# Side-chain substitutions in a minibinder for a DUF5615 protein

The target is a DUF5615 domain-containing protein from Terriglobia.

Target sequence: MKFLLDENLSELHAKTLRSMGHDVVSVVELGLSGADDLDVRDAAIEQARILVTLDADFANILRYPPANTPGVVRLRLHPAVEEAIDTMLRYAIPRLAGINLSGKLAVVDERKIRIRG

Starting minibinder sequence: QREREREREREEEEELLRFMISEAEAKLGRRFPESVIERIRQELEAGGGEFTFSLVFRIVSAFAAALAQQ

In silico complex, binder last:
């Protein structure tokens, strides 16, 4: 899979996804640190990458429709500790790998994975 | 329907717990003794709260750290 990591995800998370065989770029690597959510969404579309984010705004499908995206994965974890996020990625990403996420929002929360869109 | 839903929840919870233990064992480089796994289950039951990713992660990590000191 091809991913774009939101700036709130660390280099550890990029390395984890790459170690799983994925093509990963971060918002930081694209020079988009501090960019607003629409700019991040547009970058994901332009790069043909699934956006991985912690940001609640991307769960608002009326404001940020997933329809034109390669997909969005929103992680809901509180507290969002780096190692806990890493473990959540190791749990969730293989469970999403058989699903076509194009135009969809996958929400991974404390209890389950939901697909919308 | 309600009994079937509760059974599915327990199966999903067990899957998550086993995943967390497996990840912690890999990082530690050793298997958790069964007595430690039972202690983890007791801690999860005693909490009375939701069986959530964060709770399981925290409890399993604490026991992994205790084992690493041996």

All structures and binding effects described here are computed predictions, not experimental findings.

Design 1. Histidine in place of Ser54, in the binder's third helix, is predicted to be very harmful. The serine hydroxyl hydrogen-bonds to the target's Glu110 and to the backbone of its His78. The bulkier histidine gives up those bonds and rests against target Pro79, while the neighboring binder residue, Phe53, loses a backbone hydrogen bond to Glu110. The starting sequence remains the baseline, the best design so far.

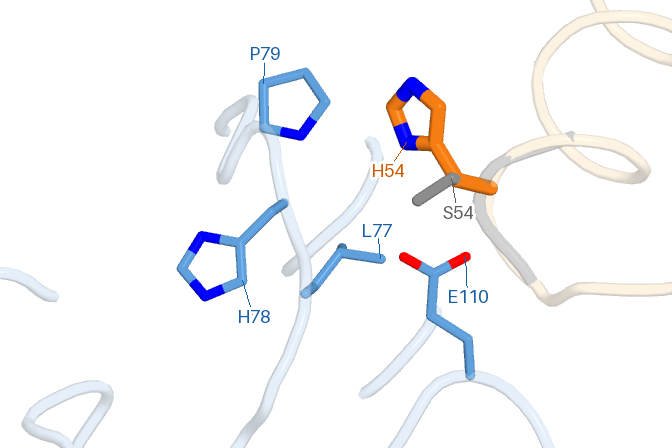
Histidine (orange) in place of binder Ser54 (gray), with target Leu77, His78, Pro79 and Glu110 in blue. These views use one predicted model apiece and draw its polar contacts as dashes; some don't hold up in repeat predictions, and the text doesn't count them.

Design 2. With phenylalanine in place of Leu16, in the first helix, the binder comes out behind in the prediction. Both side chains lie against target Tyr91, and binder Phe53 adds a contact with target Ala84. The contacts show no obvious defect, though a large, rigid ring may fit less comfortably beside Tyr91. The substitution is dropped.

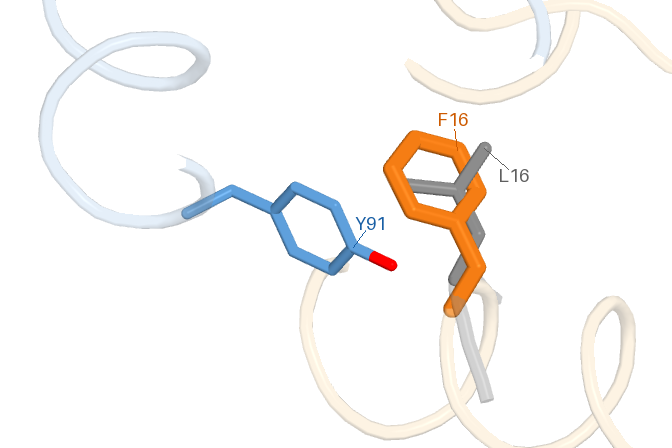
Phenylalanine in place of binder Leu16, with target Tyr91.

Design 3. Methionine in place of Leu16 and isoleucine in place of Met20, both in the binder's first helix, are together predicted to strengthen binding. Met16 keeps the contact with target Tyr91. Ile20 only grazes target Thr87, where the old methionine rested, and binder Phe19 and Glu23 now meet that threonine. A shorter residue at 20 may let its neighbors settle closer, but neither substitution can be credited alone. Both enter the baseline.

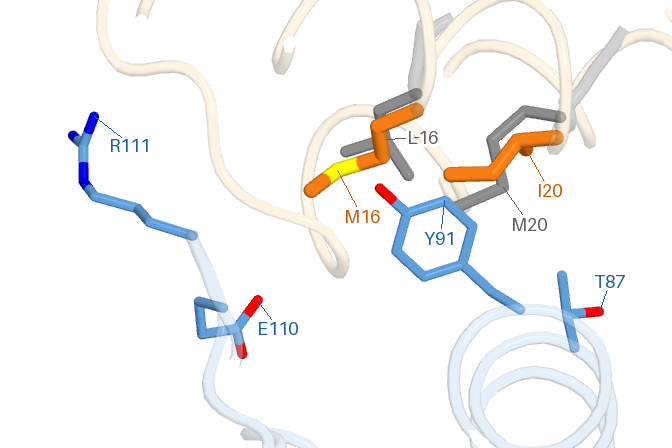
Methionine in place of binder Leu16 and isoleucine in place of Met20, with target Thr87, Tyr91, Glu110 and Arg111.

Design 4. Tyrosine in place of Phe19, in the binder's first helix, is predicted to weaken binding sharply. The phenylalanine ring lies across the target's Thr87, Arg90 and Tyr91. Tyrosine adds only a hydroxyl, which may be hard to accommodate there, but this binder cannot be placed reliably on the target, so its contacts are unknown. Phe19 stays.

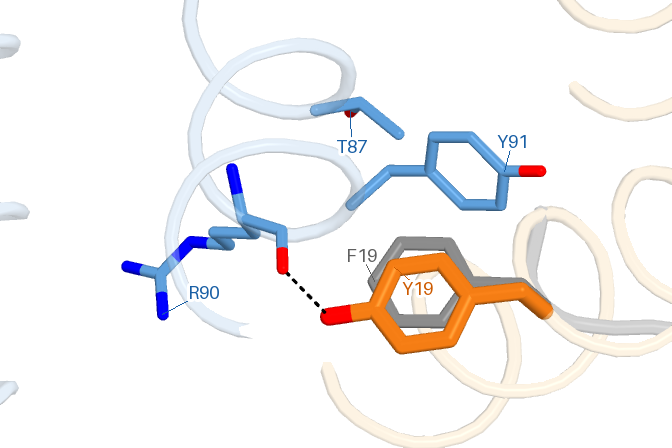
Tyrosine in place of binder Phe19, with target Thr87, Arg90 and Tyr91.

Design 5. Glycine in place of Glu50, in a binder loop, is predicted to be harmless, with no real gain. The glutamate makes only glancing contact with target Arg111, as does the glycine, so removing the side chain probably sacrifices little. The baseline keeps Glu50.

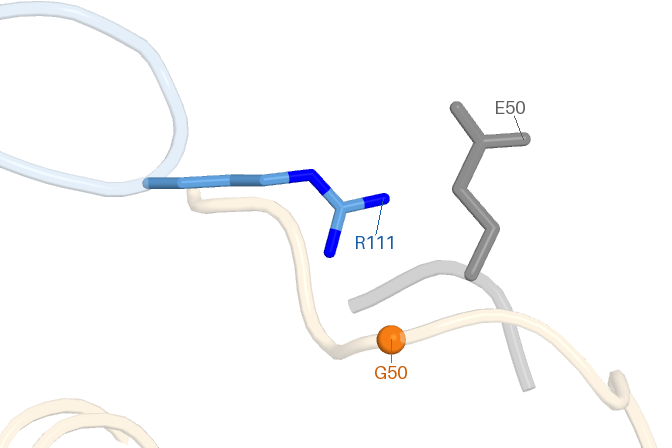
Glycine in place of binder Glu50, with target Arg111.

Design 6. Isoleucine in place of the binder's Met16 comes out about level in the prediction. The branched isoleucine leans on target Tyr91 just as the flexible methionine does, suggesting that either nonpolar shape can cover this part of the ring. Met16 is retained.

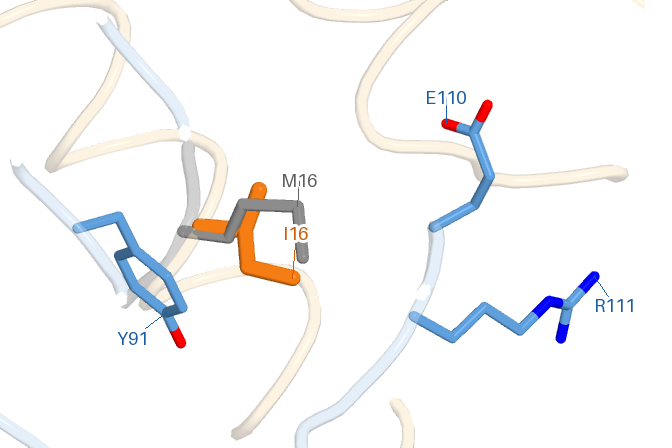
Isoleucine in place of binder Met16, with target Tyr91, Glu110 and Arg111.

Design 7. Arginine in place of Glu12, in the binder's first helix, is predicted to be helpful. The glutamate hardly reaches target Tyr91, whereas the arginine lies against target Lys112. This brings positive charges close together, and a salt bridge between binder Lys27 and target Glu83 also disappears, so charge pairing does not explain the gain. Contact along the long arginine side chain may outweigh those costs. Arg12 joins the baseline.

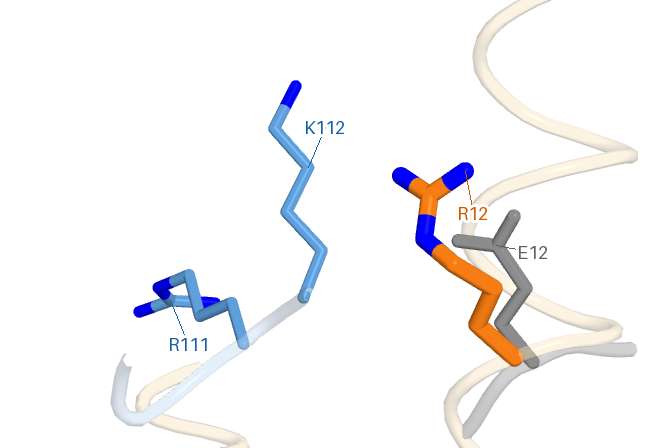
Arginine in place of binder Glu12, with target Arg111 and Lys112.

Design 8. Methionine in place of Glu9, in the binder's first helix, and proline in place of Glu50, in the loop, leave predicted binding about the same. Glu9's salt bridge to target Arg111 is lost, and both new side chains nestle against that arginine. Nonpolar contact may make up for the missing charge pair. Neither substitution is carried forward.

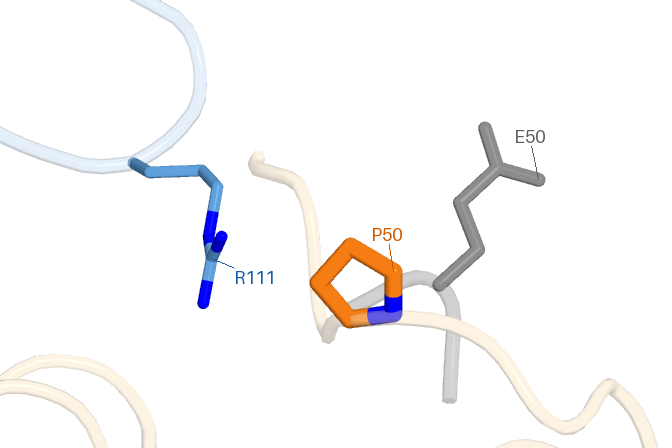
Proline in place of binder Glu50, with target Arg111.

Design 9. Asparagine in place of the binder's Glu50 is predicted to be neutral. Its amide hydrogen-bonds to target Arg111, which the glutamate only brushes. Such a bond may gain little over bonding to water, and the result fits the tolerance this position shows for glycine and proline. The baseline is unchanged.

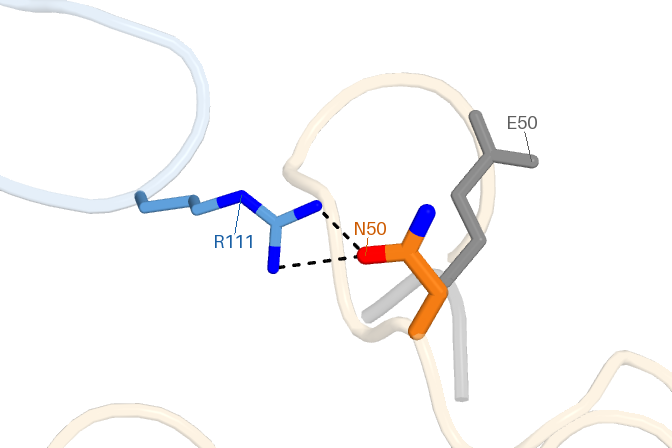
Asparagine in place of binder Glu50, with target Arg111.

Design 10. Leucine in place of Phe53, at the start of the binder's third helix, comes out far behind in the prediction. Phe53 sits among the target's Leu77, Thr87, Met88 and Glu110, and its backbone hydrogen-bonds to Glu110. With leucine, no dependable bound arrangement emerges. The smaller side chain is still hydrophobic, but probably cannot fill the space that the flat ring occupies. Phe53 is kept.

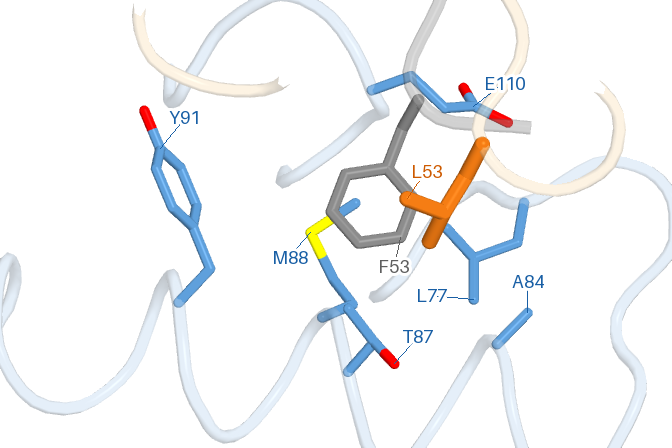
Leucine in place of binder Phe53, with target residues including Leu77, Thr87, Met88 and Glu110.

Design 11. Lysine in place of the binder's Ser54 is predicted to weaken binding greatly. Lysine preserves the hydrogen bond to the backbone of target His78 but, despite its positive charge, loses the side-chain bond to target Glu110. Binder Phe53 also loses a backbone bond to Glu110, and binder Glu23 leaves target Thr87. New links from binder Lys27 to target Glu83 and from binder Thr52 to Glu110 apparently do not compensate. As with histidine, a larger residue seems to disturb the bonding around Glu110, and Ser54 stays.

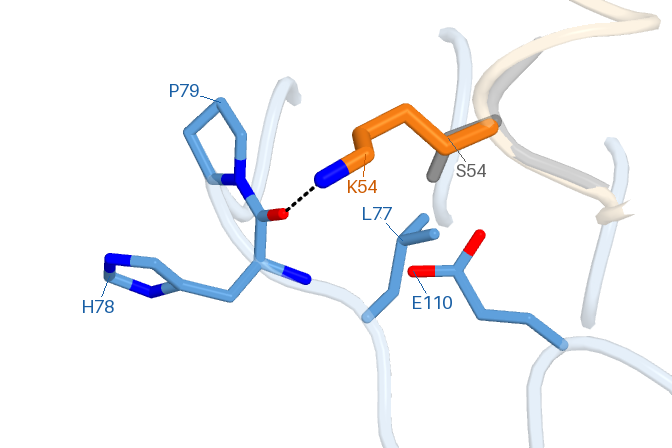
Lysine in place of binder Ser54, with target Leu77, His78, Pro79 and Glu110.

Design 12. Serine in place of Arg12, combined with tyrosine in place of Phe57 in the binder's third helix, is predicted to be harmful. The short serine loses the contact with target Lys112 and only skims the target's Tyr91 and Arg111. Tyr57 still meets target Ala84 and Thr87 but no longer Glu83. Either loss could be responsible, and both substitutions are discarded.

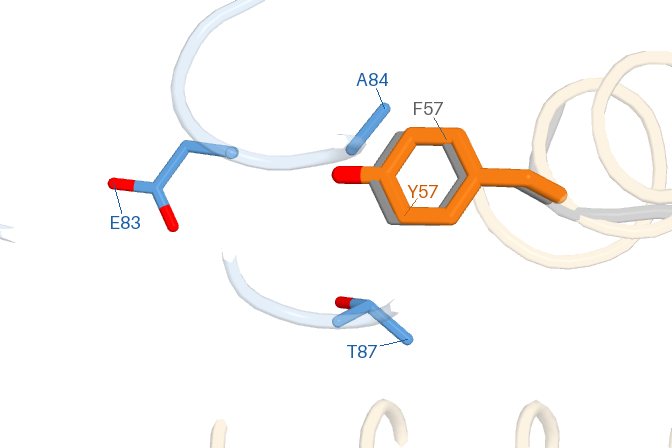
Tyrosine in place of binder Phe57, with target Glu83, Ala84 and Thr87.

Design 13. Tyrosine in place of the binder's Phe19, now on the baseline carrying Arg12, falls far behind in the prediction. This time the contacts can be read: the ring stays against target Arg90 and Tyr91, and the hydroxyl bonds to the Arg90 backbone. Binder Lys27 also gains a salt bridge to target Asp86. None of this explains the setback, though taking the hydroxyl out of water may cost more than its bond returns. Phe19 remains.

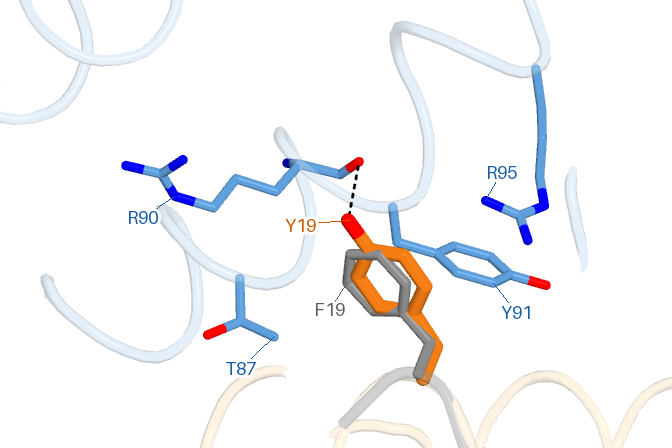
Tyrosine in place of binder Phe19, with target Thr87, Arg90, Tyr91 and Arg95.

Design 14. A binder with methionine in place of Glu9 and glutamine in place of Phe19 is predicted to bind much more weakly. Met9 gives up the salt bridge to target Arg111 and finds no lasting partner, while polar Gln19 touches target Tyr91 but loses Arg90. Binder Met16 gains contact with Arg111, and binder Lys27 pairs with target Asp86. Since Met9 is tolerated in design 8, the missing ring is the likelier cause, although this design does not isolate it. Neither substitution is kept.

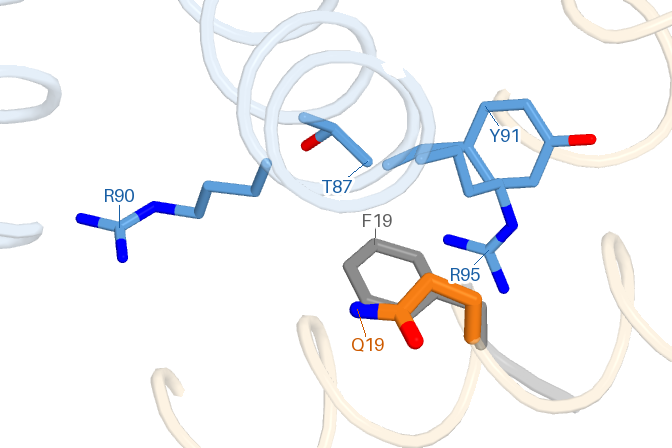
Glutamine in place of binder Phe19, with target Thr87, Arg90, Tyr91 and Arg95.

Design 15. Isoleucine in place of the binder's Phe53 is predicted to be very harmful. As with leucine, the binder's position on the target becomes uncertain. The two results suggest that the patch around target Leu77 and Met88 needs the size or flatness of the ring as well as its oily character. The baseline holds.

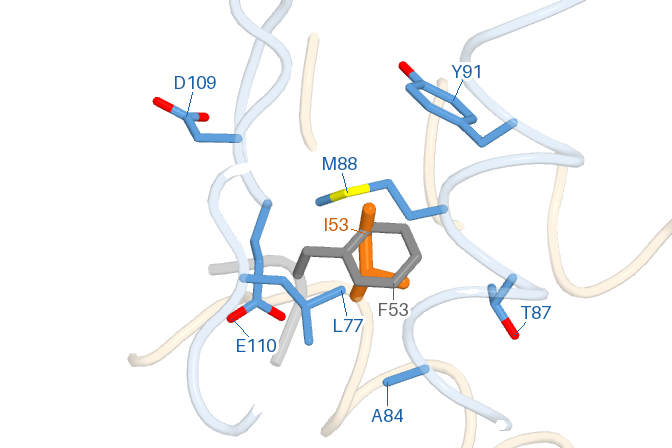
Isoleucine in place of binder Phe53, with target residues including Leu77, Thr87, Met88 and Glu110.

Design 16. Glutamate in place of Arg12 and leucine in place of Met16, both returns to the binder's starting residues, come out behind in the prediction. Leu16 still lies against target Tyr91, but Glu12 has no stable contact to replace the one with target Lys112. This agrees with design 7, though a contribution from leucine cannot be excluded. Arg12 and Met16 stay.

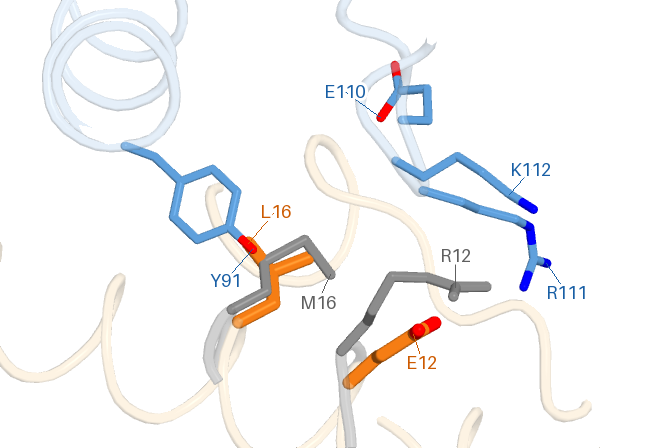
Glutamate in place of binder Arg12 and leucine in place of Met16, with target Tyr91, Glu110, Arg111 and Lys112.

Design 17. Methionine in place of the binder's Phe19 is predicted to weaken binding severely. It reaches the same target residues, Arg90 and Tyr91, and binder Lys27 gains a salt bridge to target Glu83, so the contacts alone give no reason. A thin, flexible chain may cover this surface less well than a broad ring. The substitution is set aside.

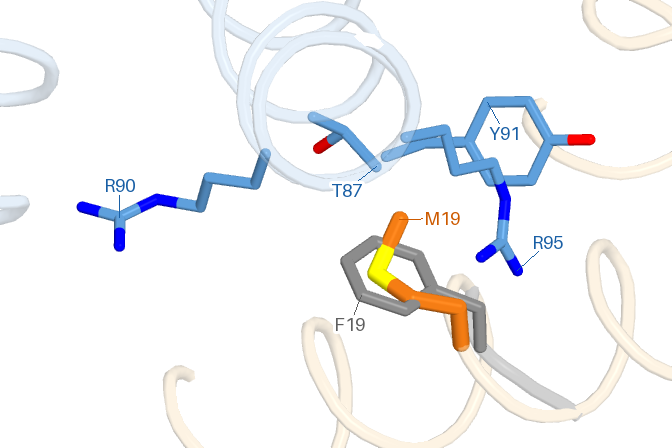
Methionine in place of binder Phe19, with target Thr87, Arg90, Tyr91 and Arg95.

Design 18. With aspartate in place of Phe19, the binder comes out far behind in the prediction. A negative charge might look like a match for target Arg90, but no trustworthy complex is obtained. The short, charged side chain probably cannot replace the ring's nonpolar contact with Arg90 and neighboring Tyr91. The baseline keeps phenylalanine.

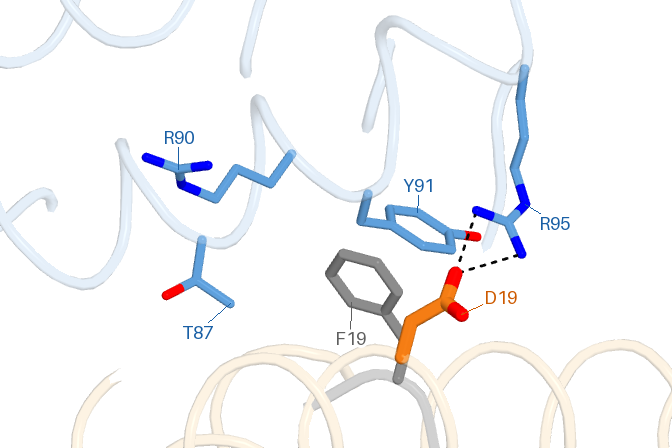
Aspartate in place of binder Phe19, with target Thr87, Arg90, Tyr91 and Arg95.

Design 19. Serine in place of Thr52, in the loop leading into the binder's third helix, is predicted to strengthen binding. Threonine touches the target's Glu110 and Arg111, while serine, which lacks its methyl group, touches only Glu110. The contacts do not account for the gain, but the smaller residue may let the loop sit more easily against the target. Ser52 enters the baseline.

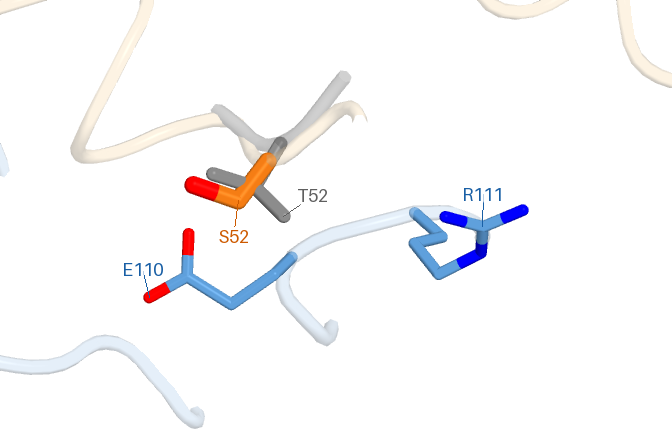
Serine in place of binder Thr52, with target Glu110 and Arg111.

Design 19 is the best overall and comes out far ahead of the starting binder in the prediction, with a confidently modelled interface. It carries arginine in place of Glu12, methionine in place of Leu16, isoleucine in place of Met20 and serine in place of Thr52.

Final sequence: QREREREREREREEEMLRFIISEAEAKLGRRFPESVIERIRQELEAGGGEFSFSLVFRIVSAFAAALAQQ

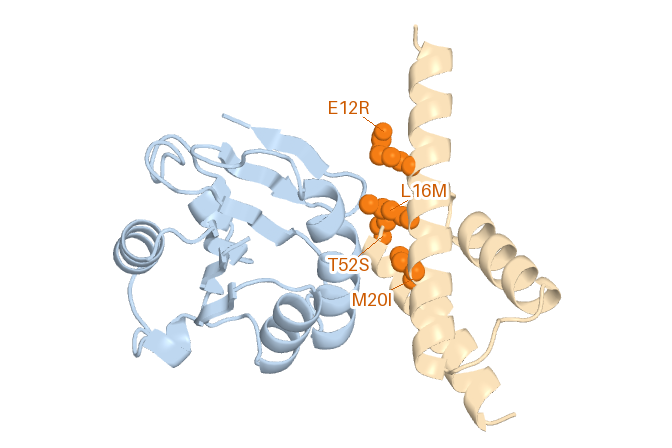
The final complex, with the target in pale blue, the binder in pale orange and the side chains that differ from the start as orange spheres.

For this target, the predictions favor a binder built around Phe19, Phe53 and Ser54. Phe19 covers the target's Thr87, Arg90 and Tyr91, and Phe53 fits against its Leu77, Thr87, Met88 and Glu110. Ser54 supplies a small hydroxyl that links target Glu110 and the His78 backbone. Beside them, binder Phe57 covers target Glu83, Ala84 and Thr87, though it is never varied alone.

Around that core, the predictions favor arginine at binder position 12, methionine or isoleucine at 16 (with isoleucine at 20), and serine at 52. In the final model, binder glutamates pair with the target's arginines: Glu15 with Arg95, Glu23 with Arg90, and Glu9, Glu13 and Glu50 with Arg111. Not all of these appear essential, since position 50 accepts quite different residues.

The predictions argue against smaller aliphatic residues at binder position 53, bulky ones at 54, phenylalanine at 16, and every replacement tried at 19, even tyrosine. Across these designs, the fit of a side chain appears to matter more than an added hydrogen bond or a nearby opposite charge.